# Designing a nanobody against yeast Sgt2

The target is small glutamine-rich tetratricopeptide repeat-containing protein 2 (Sgt2) from Saccharomyces cerevisiae.

Target sequence: MAHHHHHHVDDDDMMSASKEEIAALIVNYFSSIVEKKEISEDGADSLNVAMDCISEAFGFEREAVSGILGKSEFKGQHLADILNSASRVPES

Starting nanobody, numbered sequentially: EVQLQASGGGLVQAGGSLRLSCAASRSLDRFYKMGWYRQAPGKQRELVASIILRRRKFYPDSVKGRFAISRDNAENTVYLQMNSLKPEDTAVYYCNTRDYSGRNFWGQGTQVTVSS

Co-folded model of the target and the binder:
């Protein structure tokens, strides 16, 4: 009995992150930096302003970031985690 | 403590204009962002105008060209000028400010009703 392969849309479909998803990842990262106090108080004030400026430029409110990321392929992943799991230049 | 008082709502015919005011109990300079939101019955609250750092104004396409946000530091007041009003603009309108630490402050709503 021969098994049959079906030529079909498969797991190789490339999904590109939208500009809004990328912006949301950046805002989420900055939000975590402020929350974890990994930057000075003056820096945190600057990041609060920057987060709103970035969000507005991409047409979403800063408070919508978790909803955007929860519906995306990234599903709540943080930018740092995504980058750490991506390819690194091999040491040679 | 920050208190915001929104006013200027009312009943207006389609094509008409209204100006909403939002008086703050503190200097506007302590806020980097100010905005107006609206919420119609059964709908989510949506942003209709914002201003960041006194200059960067944003409007969604539904109101762009009809609504204008402005501020008056001497009176600690933010305004929303609404022109060419449509029945779909009917909602409770809220003002909001955000300080540099990221805290949001909300005013009471003011009802805007646009009749056809």
């Amino acid at each position: 009995m021969a098994h049959h392969h079906h030529h079909h849309v498969d797991d190789d479909d490339m999904m590109s992150a939208s500009k809004e998803e990328i912006a949301a990842l950046i805002v989420n990262y900055f939000s975590s930096i402020v929350e974890k106090k990994e930057i000075s108080e003056d820096g945190a004030d600057s990041l609060n302003v920057a987060m709103d400026c970035i969000s507005e430029a991409f047409g979403f409110e800063r408070e919508a970031v978790s909803g955007i990321l929860g519906k995306s392929e990234f599903k709540g992943q943080h930018l740092a985690d995504i980058l750490n799991s991506a390819s690194r230049v091999p040491e040679s | 403590e920050v208190q915001l008082q929104a006013s200027g709502g009312g009943l207006v015919q389609a094509g008409g204009s209204l100006r909403l005011s939002c008086a703050a109990s503190r200097s506007l300079d302590r806020f980097y962002k100010m905005g107006w939101y609206r919420q119609a019955p059964g709908k989510q609250r949506e942003l209709v105008a914002s201003i960041i750092l006194r200059r960067r104004k944003f409007y969604p396409d539904s109101v762009k060209g009809r609504f204008a946000i402005s501020r008056d530091n001497a009176e600690n007041t933010v305004y929303l000028q609404m022109n060419s009003l449509k029945p779909e603009d009917t909602a409770v309108y809220y003002c909001n400010t955000r300080d540099y630490s990221g805290r949001n402050f909300w005013g009471q709503g003011t009802q805007v009703t646009v009749s056809s």

All structures and binding effects here are computational predictions, not experimental measurements.

## CDR1 and CDR3 against the target's helices

Do the replacements Y32R and R98P make the starting binder stick better? No, predicted binding worsens, and the variant has no reliable placement. Binder Y32 lies against target V49 and D52 and hydrogen-bonds to D52, R62 and the N48 backbone, while binder R98 forms salt bridges with D52 and E63. Either loss could matter, and the start remains the best design so far.

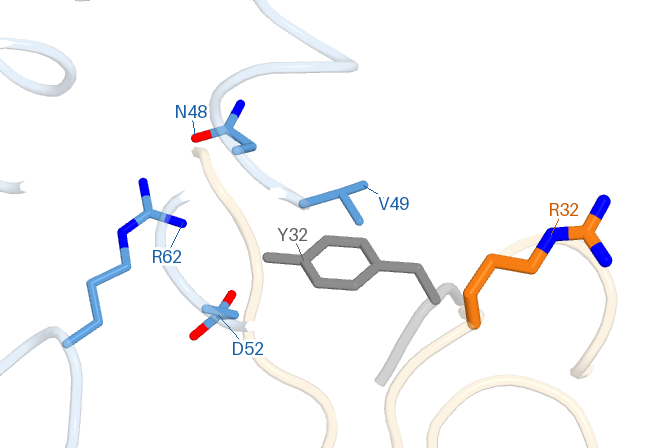
Y32R laid onto the earlier pose near target N48, V49, D52 and R62, with the old side chain gray, the new one orange and target residues blue. Dashes in these pictures mark polar contacts in a single prediction; the text counts only contacts that most of the models share.

What is the outcome of K57I, F58Y and Y100D? A reduction in predicted binding, with the pose left uncertain. Binder F58 rests on target E56, which K57 only grazes. Binder Y100 covers target D45 and V49, so aspartate there may trade a useful ring for repulsion from D45.

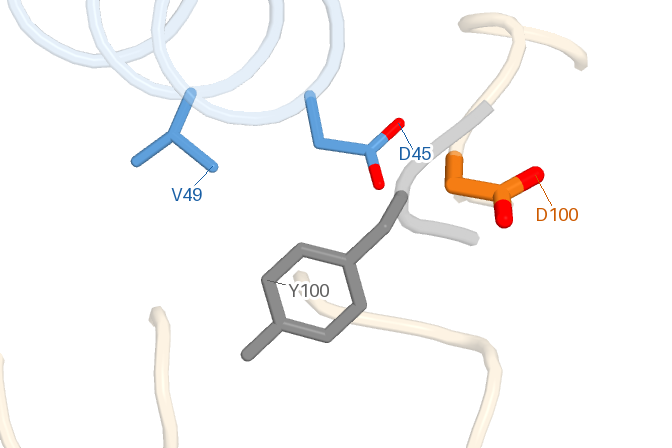
Y100D with target D45 and V49.

Do Y32E and R56K weaken the interaction? Yes, the modelled interaction weakens and no dependable pose emerges. Binder R56 only brushes target C53 and E56, and lysine keeps its charge. The likelier culprit is glutamate at 32, which puts an acid beside target D52.

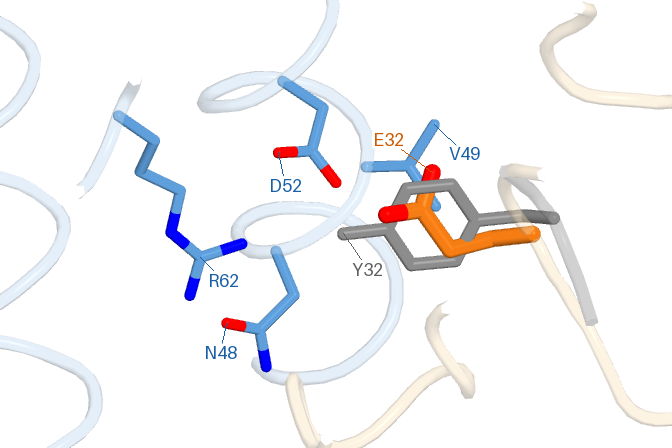
Y32E with target N48, V49, D52 and R62.

Does the binder hold on better with R98D and Y100D? No, predicted binding is far worse, with no settled placement. The binder's salt bridges from R98 are forfeited, and the new acids would probably be repelled by target D45, D52 and E63.

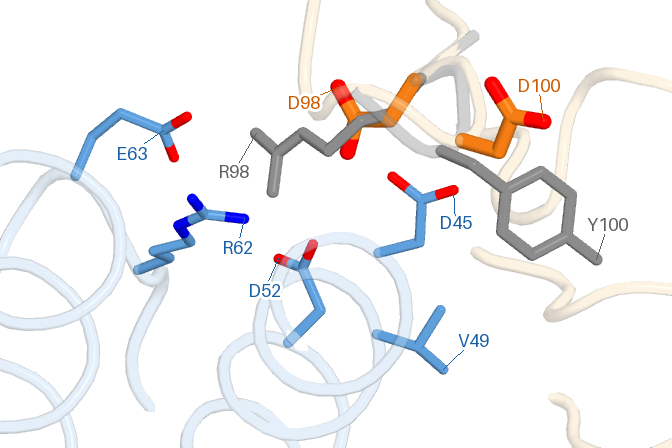
Y100D and R98D laid onto the earlier pose near target D45, V49, D52, R62 and E63.

What comes of Y32V with S101D? Computed binding falls, and the pose becomes unreliable. Valine cannot make the tyrosine's side-chain hydrogen bonds, while binder S101, at the fringe of target D45 and N48, gains a potentially repulsive charge. None of these replacements is carried forward.

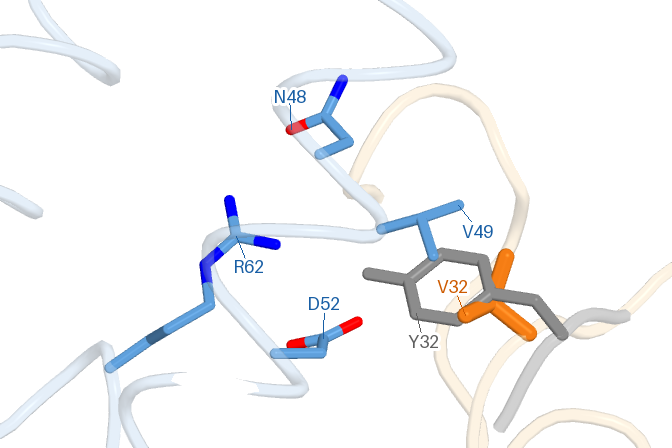
Y32V with target N48, V49, D52 and R62.

## CDR2 and its neighbouring loops

Does L53F weaken the interaction? No, it is predicted to be essentially unaffected. Leucine and phenylalanine both lean on target V49, so the larger hydrophobic group seems tolerated without adding much. The binder keeps L53.

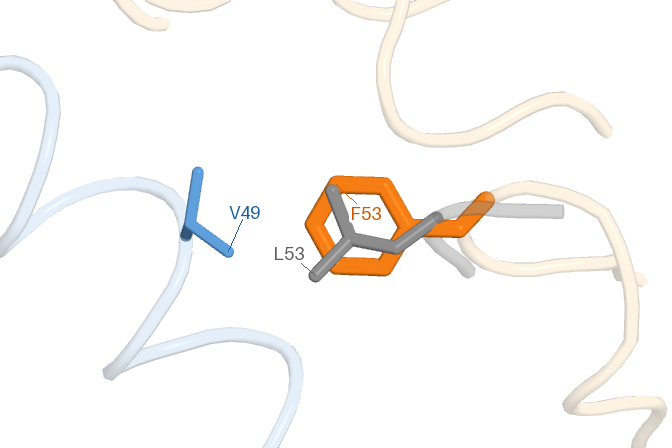
L53F with target V49.

Do Y32I, F58N and Y100K improve the binder's grip? No, predicted binding declines and the variant cannot be placed with confidence. The binder loses aromatic rings that meet target V49, D52, E56 and D45. Any attraction between the new lysine and D45 apparently fails to compensate.

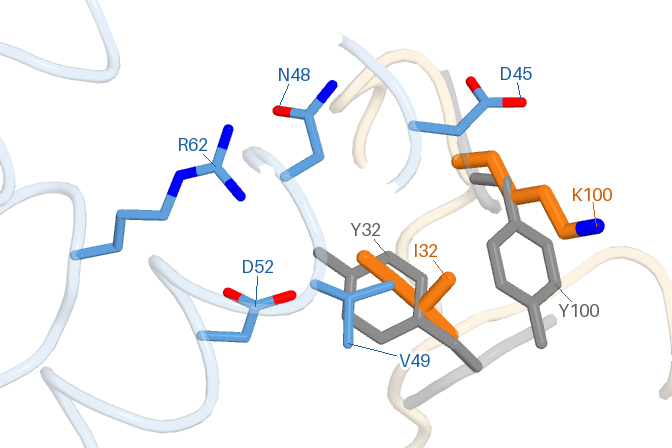
Y32I and Y100K with target D45, N48, V49, D52 and R62.

What does R54E do to binding? It brings a predicted improvement, and this variant becomes the best design so far. Neither arginine nor glutamate at binder position 54 touches the target consistently, so the contacts do not explain the gain.

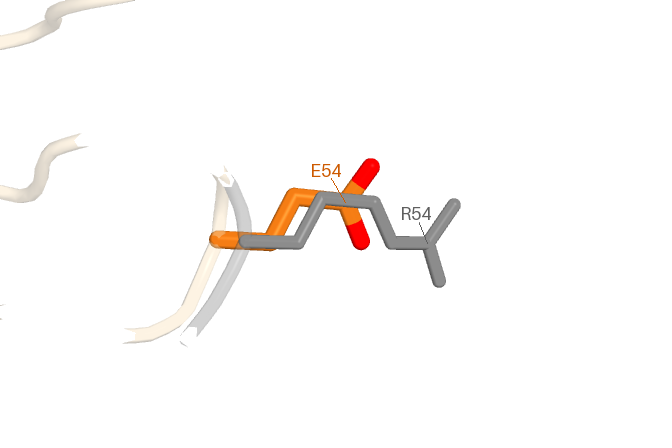
R54E, with no target residue close enough to be drawn.

Does F58Y loosen this new design's hold? No, modelled binding is about the same. Either ring sits against target E56, and the added hydroxyl appears to offer nothing more. The binder retains F58.

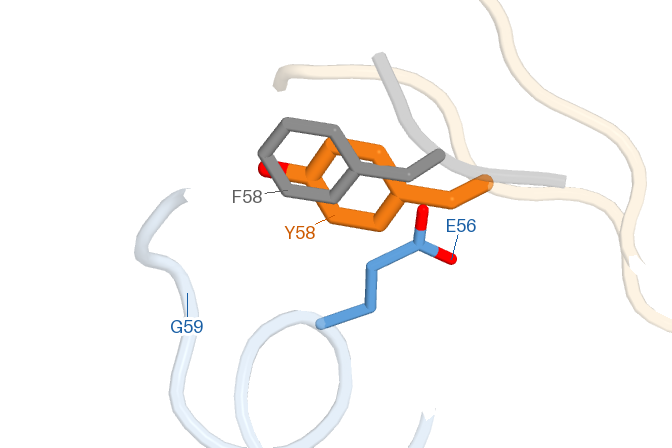
F58Y with target E56 and G59.

Does the binder stick better with R98G and S101D? No, predicted binding is far worse and the pose is no longer trustworthy, so both are dropped. Glycine removes the salt bridges to target D52 and E63. Binder S101, now making a backbone hydrogen bond with target N48, again becomes an acid near D45.

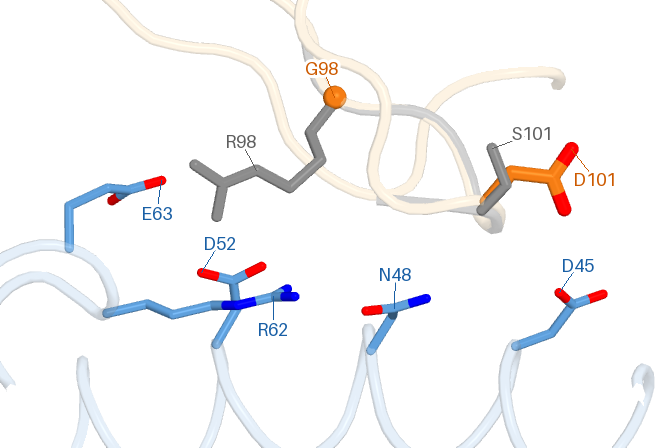
R98G and S101D laid onto the earlier pose near target D45, N48, D52, R62 and E63.

## Around target E56 and N48

What is the outcome of R56Q with S101R? An improvement in computed binding, and both replacements join the best design so far. Where binder R56 merely skimmed target E56, glutamine nestles against target C53 and hydrogen-bonds to its backbone. Binder R101 gives up the backbone hydrogen bond with target N48 and only brushes D45 and N48. Elsewhere, binder F58 reaches target G59, while binder Y37 stops resting on E61. The glutamine's fit is a plausible cause, but is not tested alone.

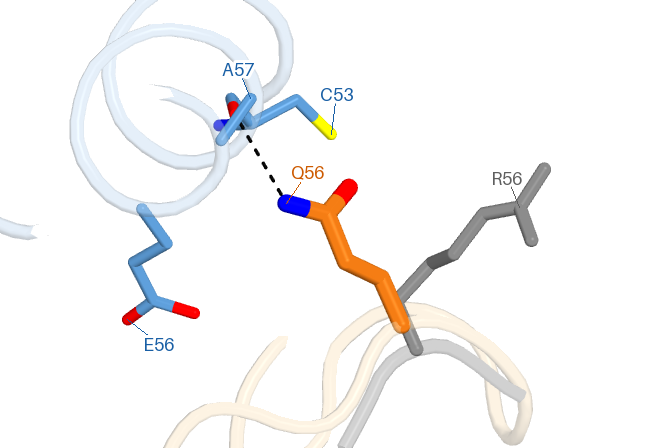
R56Q with target C53, E56 and A57.

Do K33R, F58L and G102N weaken the interaction? No, it is predicted to tighten, and all three are carried forward. Binder K33 forms salt bridges with target D52 and E56, whereas arginine pairs with E56 and E61. Binder L58 keeps the contacts with target E56 and G59 and adds F60. Binder N102 lies against target N48, which glycine hardly reached, and hydrogen-bonds to R62.

Binder R101 also gains a salt bridge with target D45, while Y32 loses its links to N48 and R62. The loops seem to share out the contacts differently, and no single replacement can take the credit.

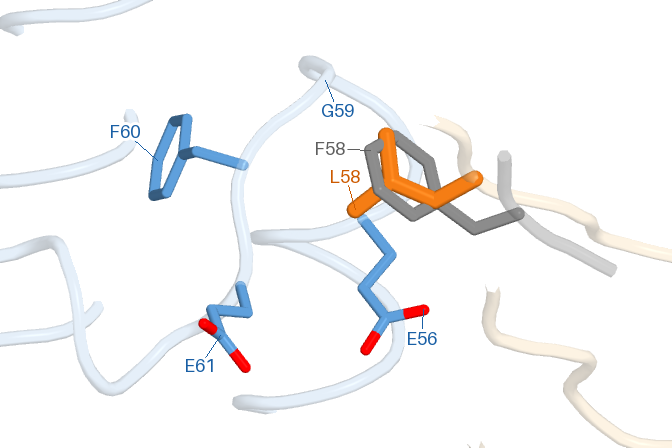
F58L with target E56, G59, F60 and E61.

Do R33K, I52K and Q56R strengthen binding? No, predicted binding is far worse, with no convincing pose, and the variant is set aside. Two replacements restore residues that earlier designs tolerated, so suspicion falls on I52K. Binder I52 fits against target D52, C53 and E56, and lysine may suit that close fit poorly despite the nearby acids.

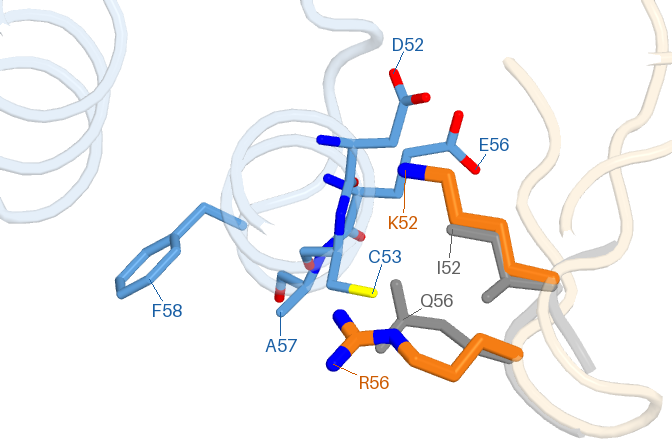
Q56R and I52K laid onto the earlier pose near target D52, C53, E56, A57 and F58.

## Around target V49 and C53

What follows from L53F with Y100W? No meaningful shift in predicted binding, so neither is kept. By now binder L53 has no lasting contact, and Y100 only grazes target D45 and V49. Phenylalanine reaches target C53 and tryptophan settles on V49, but extra contact need not bring a computed gain.

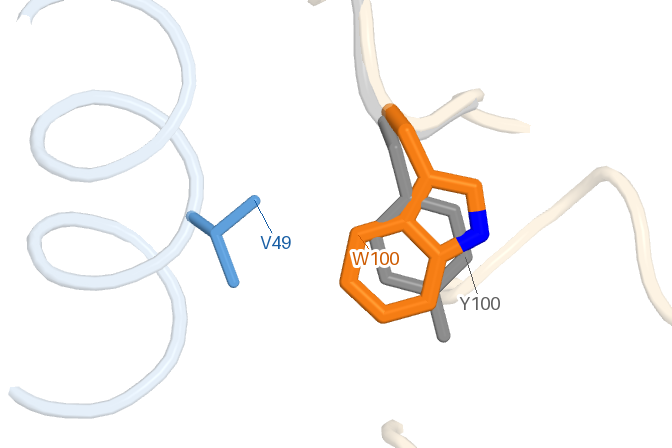
Y100W with target V49.

Do Y32L, R101H and N102D weaken the interaction? Yes, the predicted loss is large, and the pose is left in doubt. Leucine cannot supply the tyrosine's hydrogen bond to target D52, and mostly neutral histidine is a poor substitute in the salt bridge with D45. Aspartate at binder position 102 could pair with target R62, but adds negative charge near an acidic surface.

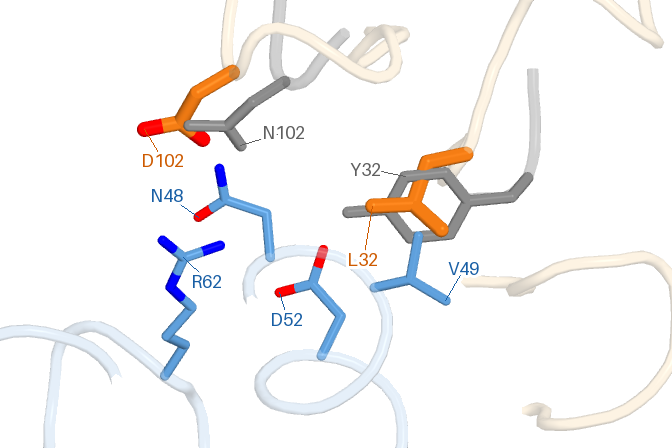
Y32L and N102D with target N48, V49, D52 and R62.

Does Y100Q make the binder stick better? No, modelled binding worsens, so Y100 stays. Glutamine actually sits closer to target D45 and V49 and makes a backbone hydrogen bond with N48, while binder N102 loses its contact with N48. These contacts do not clearly explain the decline, though the ring may help shape CDR3.

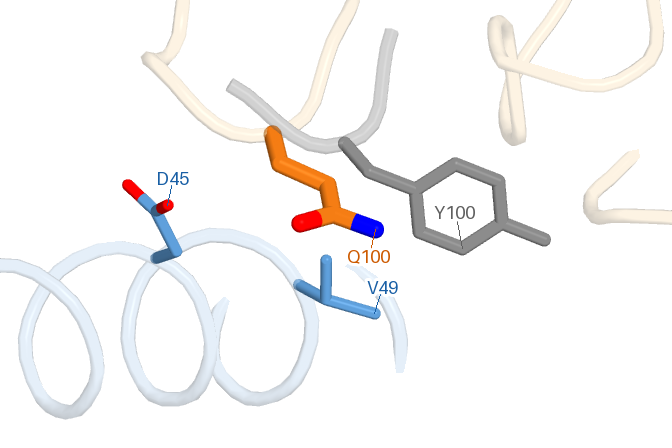
Y100Q with target D45 and V49.

What is the outcome of R30D, M34L and L53F? An improvement in predicted binding, making this the best design so far. Binder F53 now spans target V49 and C53, where leucine had no persistent contact. Binder positions 30 and 34 have no stable contact before or after. Since L53F made little difference earlier, they may contribute indirectly, perhaps by positioning CDR1.

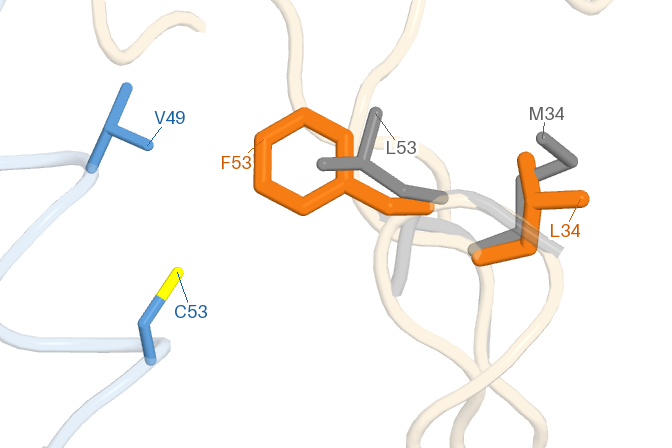
L53F and M34L with target V49 and C53.

Do R33P, F53N and L58D weaken the interaction? Yes, predicted binding drops sharply and no reliable pose remains, so they are discarded. Proline removes the salt bridges to target E56 and E61, and asparagine gives up the hydrophobic cover over V49 and C53. Aspartate at binder position 58 would probably be repelled by target E56.

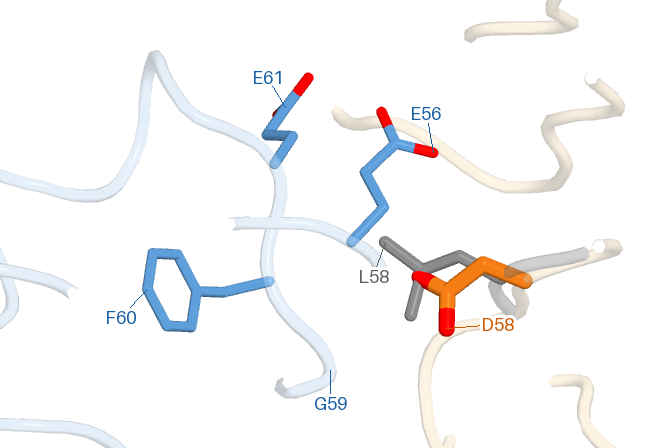
L58D laid onto the earlier pose near target E56, G59, F60 and E61.

## The whole interface

The best design overall carries R30D, K33R, M34L, L53F, R54E, R56Q, F58L, S101R and G102N. It is predicted to bind far better than the start, with a confidently modelled interface.

Final sequence: EVQLQASGGGLVQAGGSLRLSCAASRSLDDFYRLGWYRQAPGKQRELVASIIFERQKLYPDSVKGRFAISRDNAENTVYLQMNSLKPEDTAVYYCNTRDYRNRNFWGQGTQVTVSS

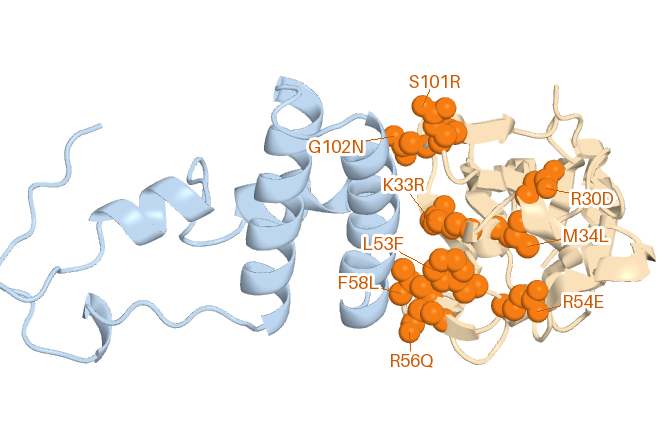
The final complex, with the target pale blue, the binder pale orange and side chains that differ from the start as orange spheres.

## What this target wants

The predictions favor positive side chains aimed at the target's acids: binder R98 at D52 and E63, R33 at E56 and E61, and R101 at D45. They also favor hydrophobic contact from CDR2, with binder I52 against target D52, C53 and E56, F53 over V49 and C53, and L58 beside E56, G59 and F60.

Polar groups complete the modelled fit. Binder Y32 hydrogen-bonds to target D52 while covering V49, N102 bonds to R62, S50 to E56, and framework Y37 to E61, which binder L47 also touches. Neutral glutamine at binder position 56 and an aromatic ring at 100 appear worth keeping.

The predictions argue against replacing binder Y32 or R98, putting lysine at 52, or placing acids at 32, 58, 98 or 100 to 102, although these lessons come from combined replacements. Acids are accepted at binder positions 30 and 54, which make no lasting contact, so where a charge sits seems to matter more than the binder's total charge.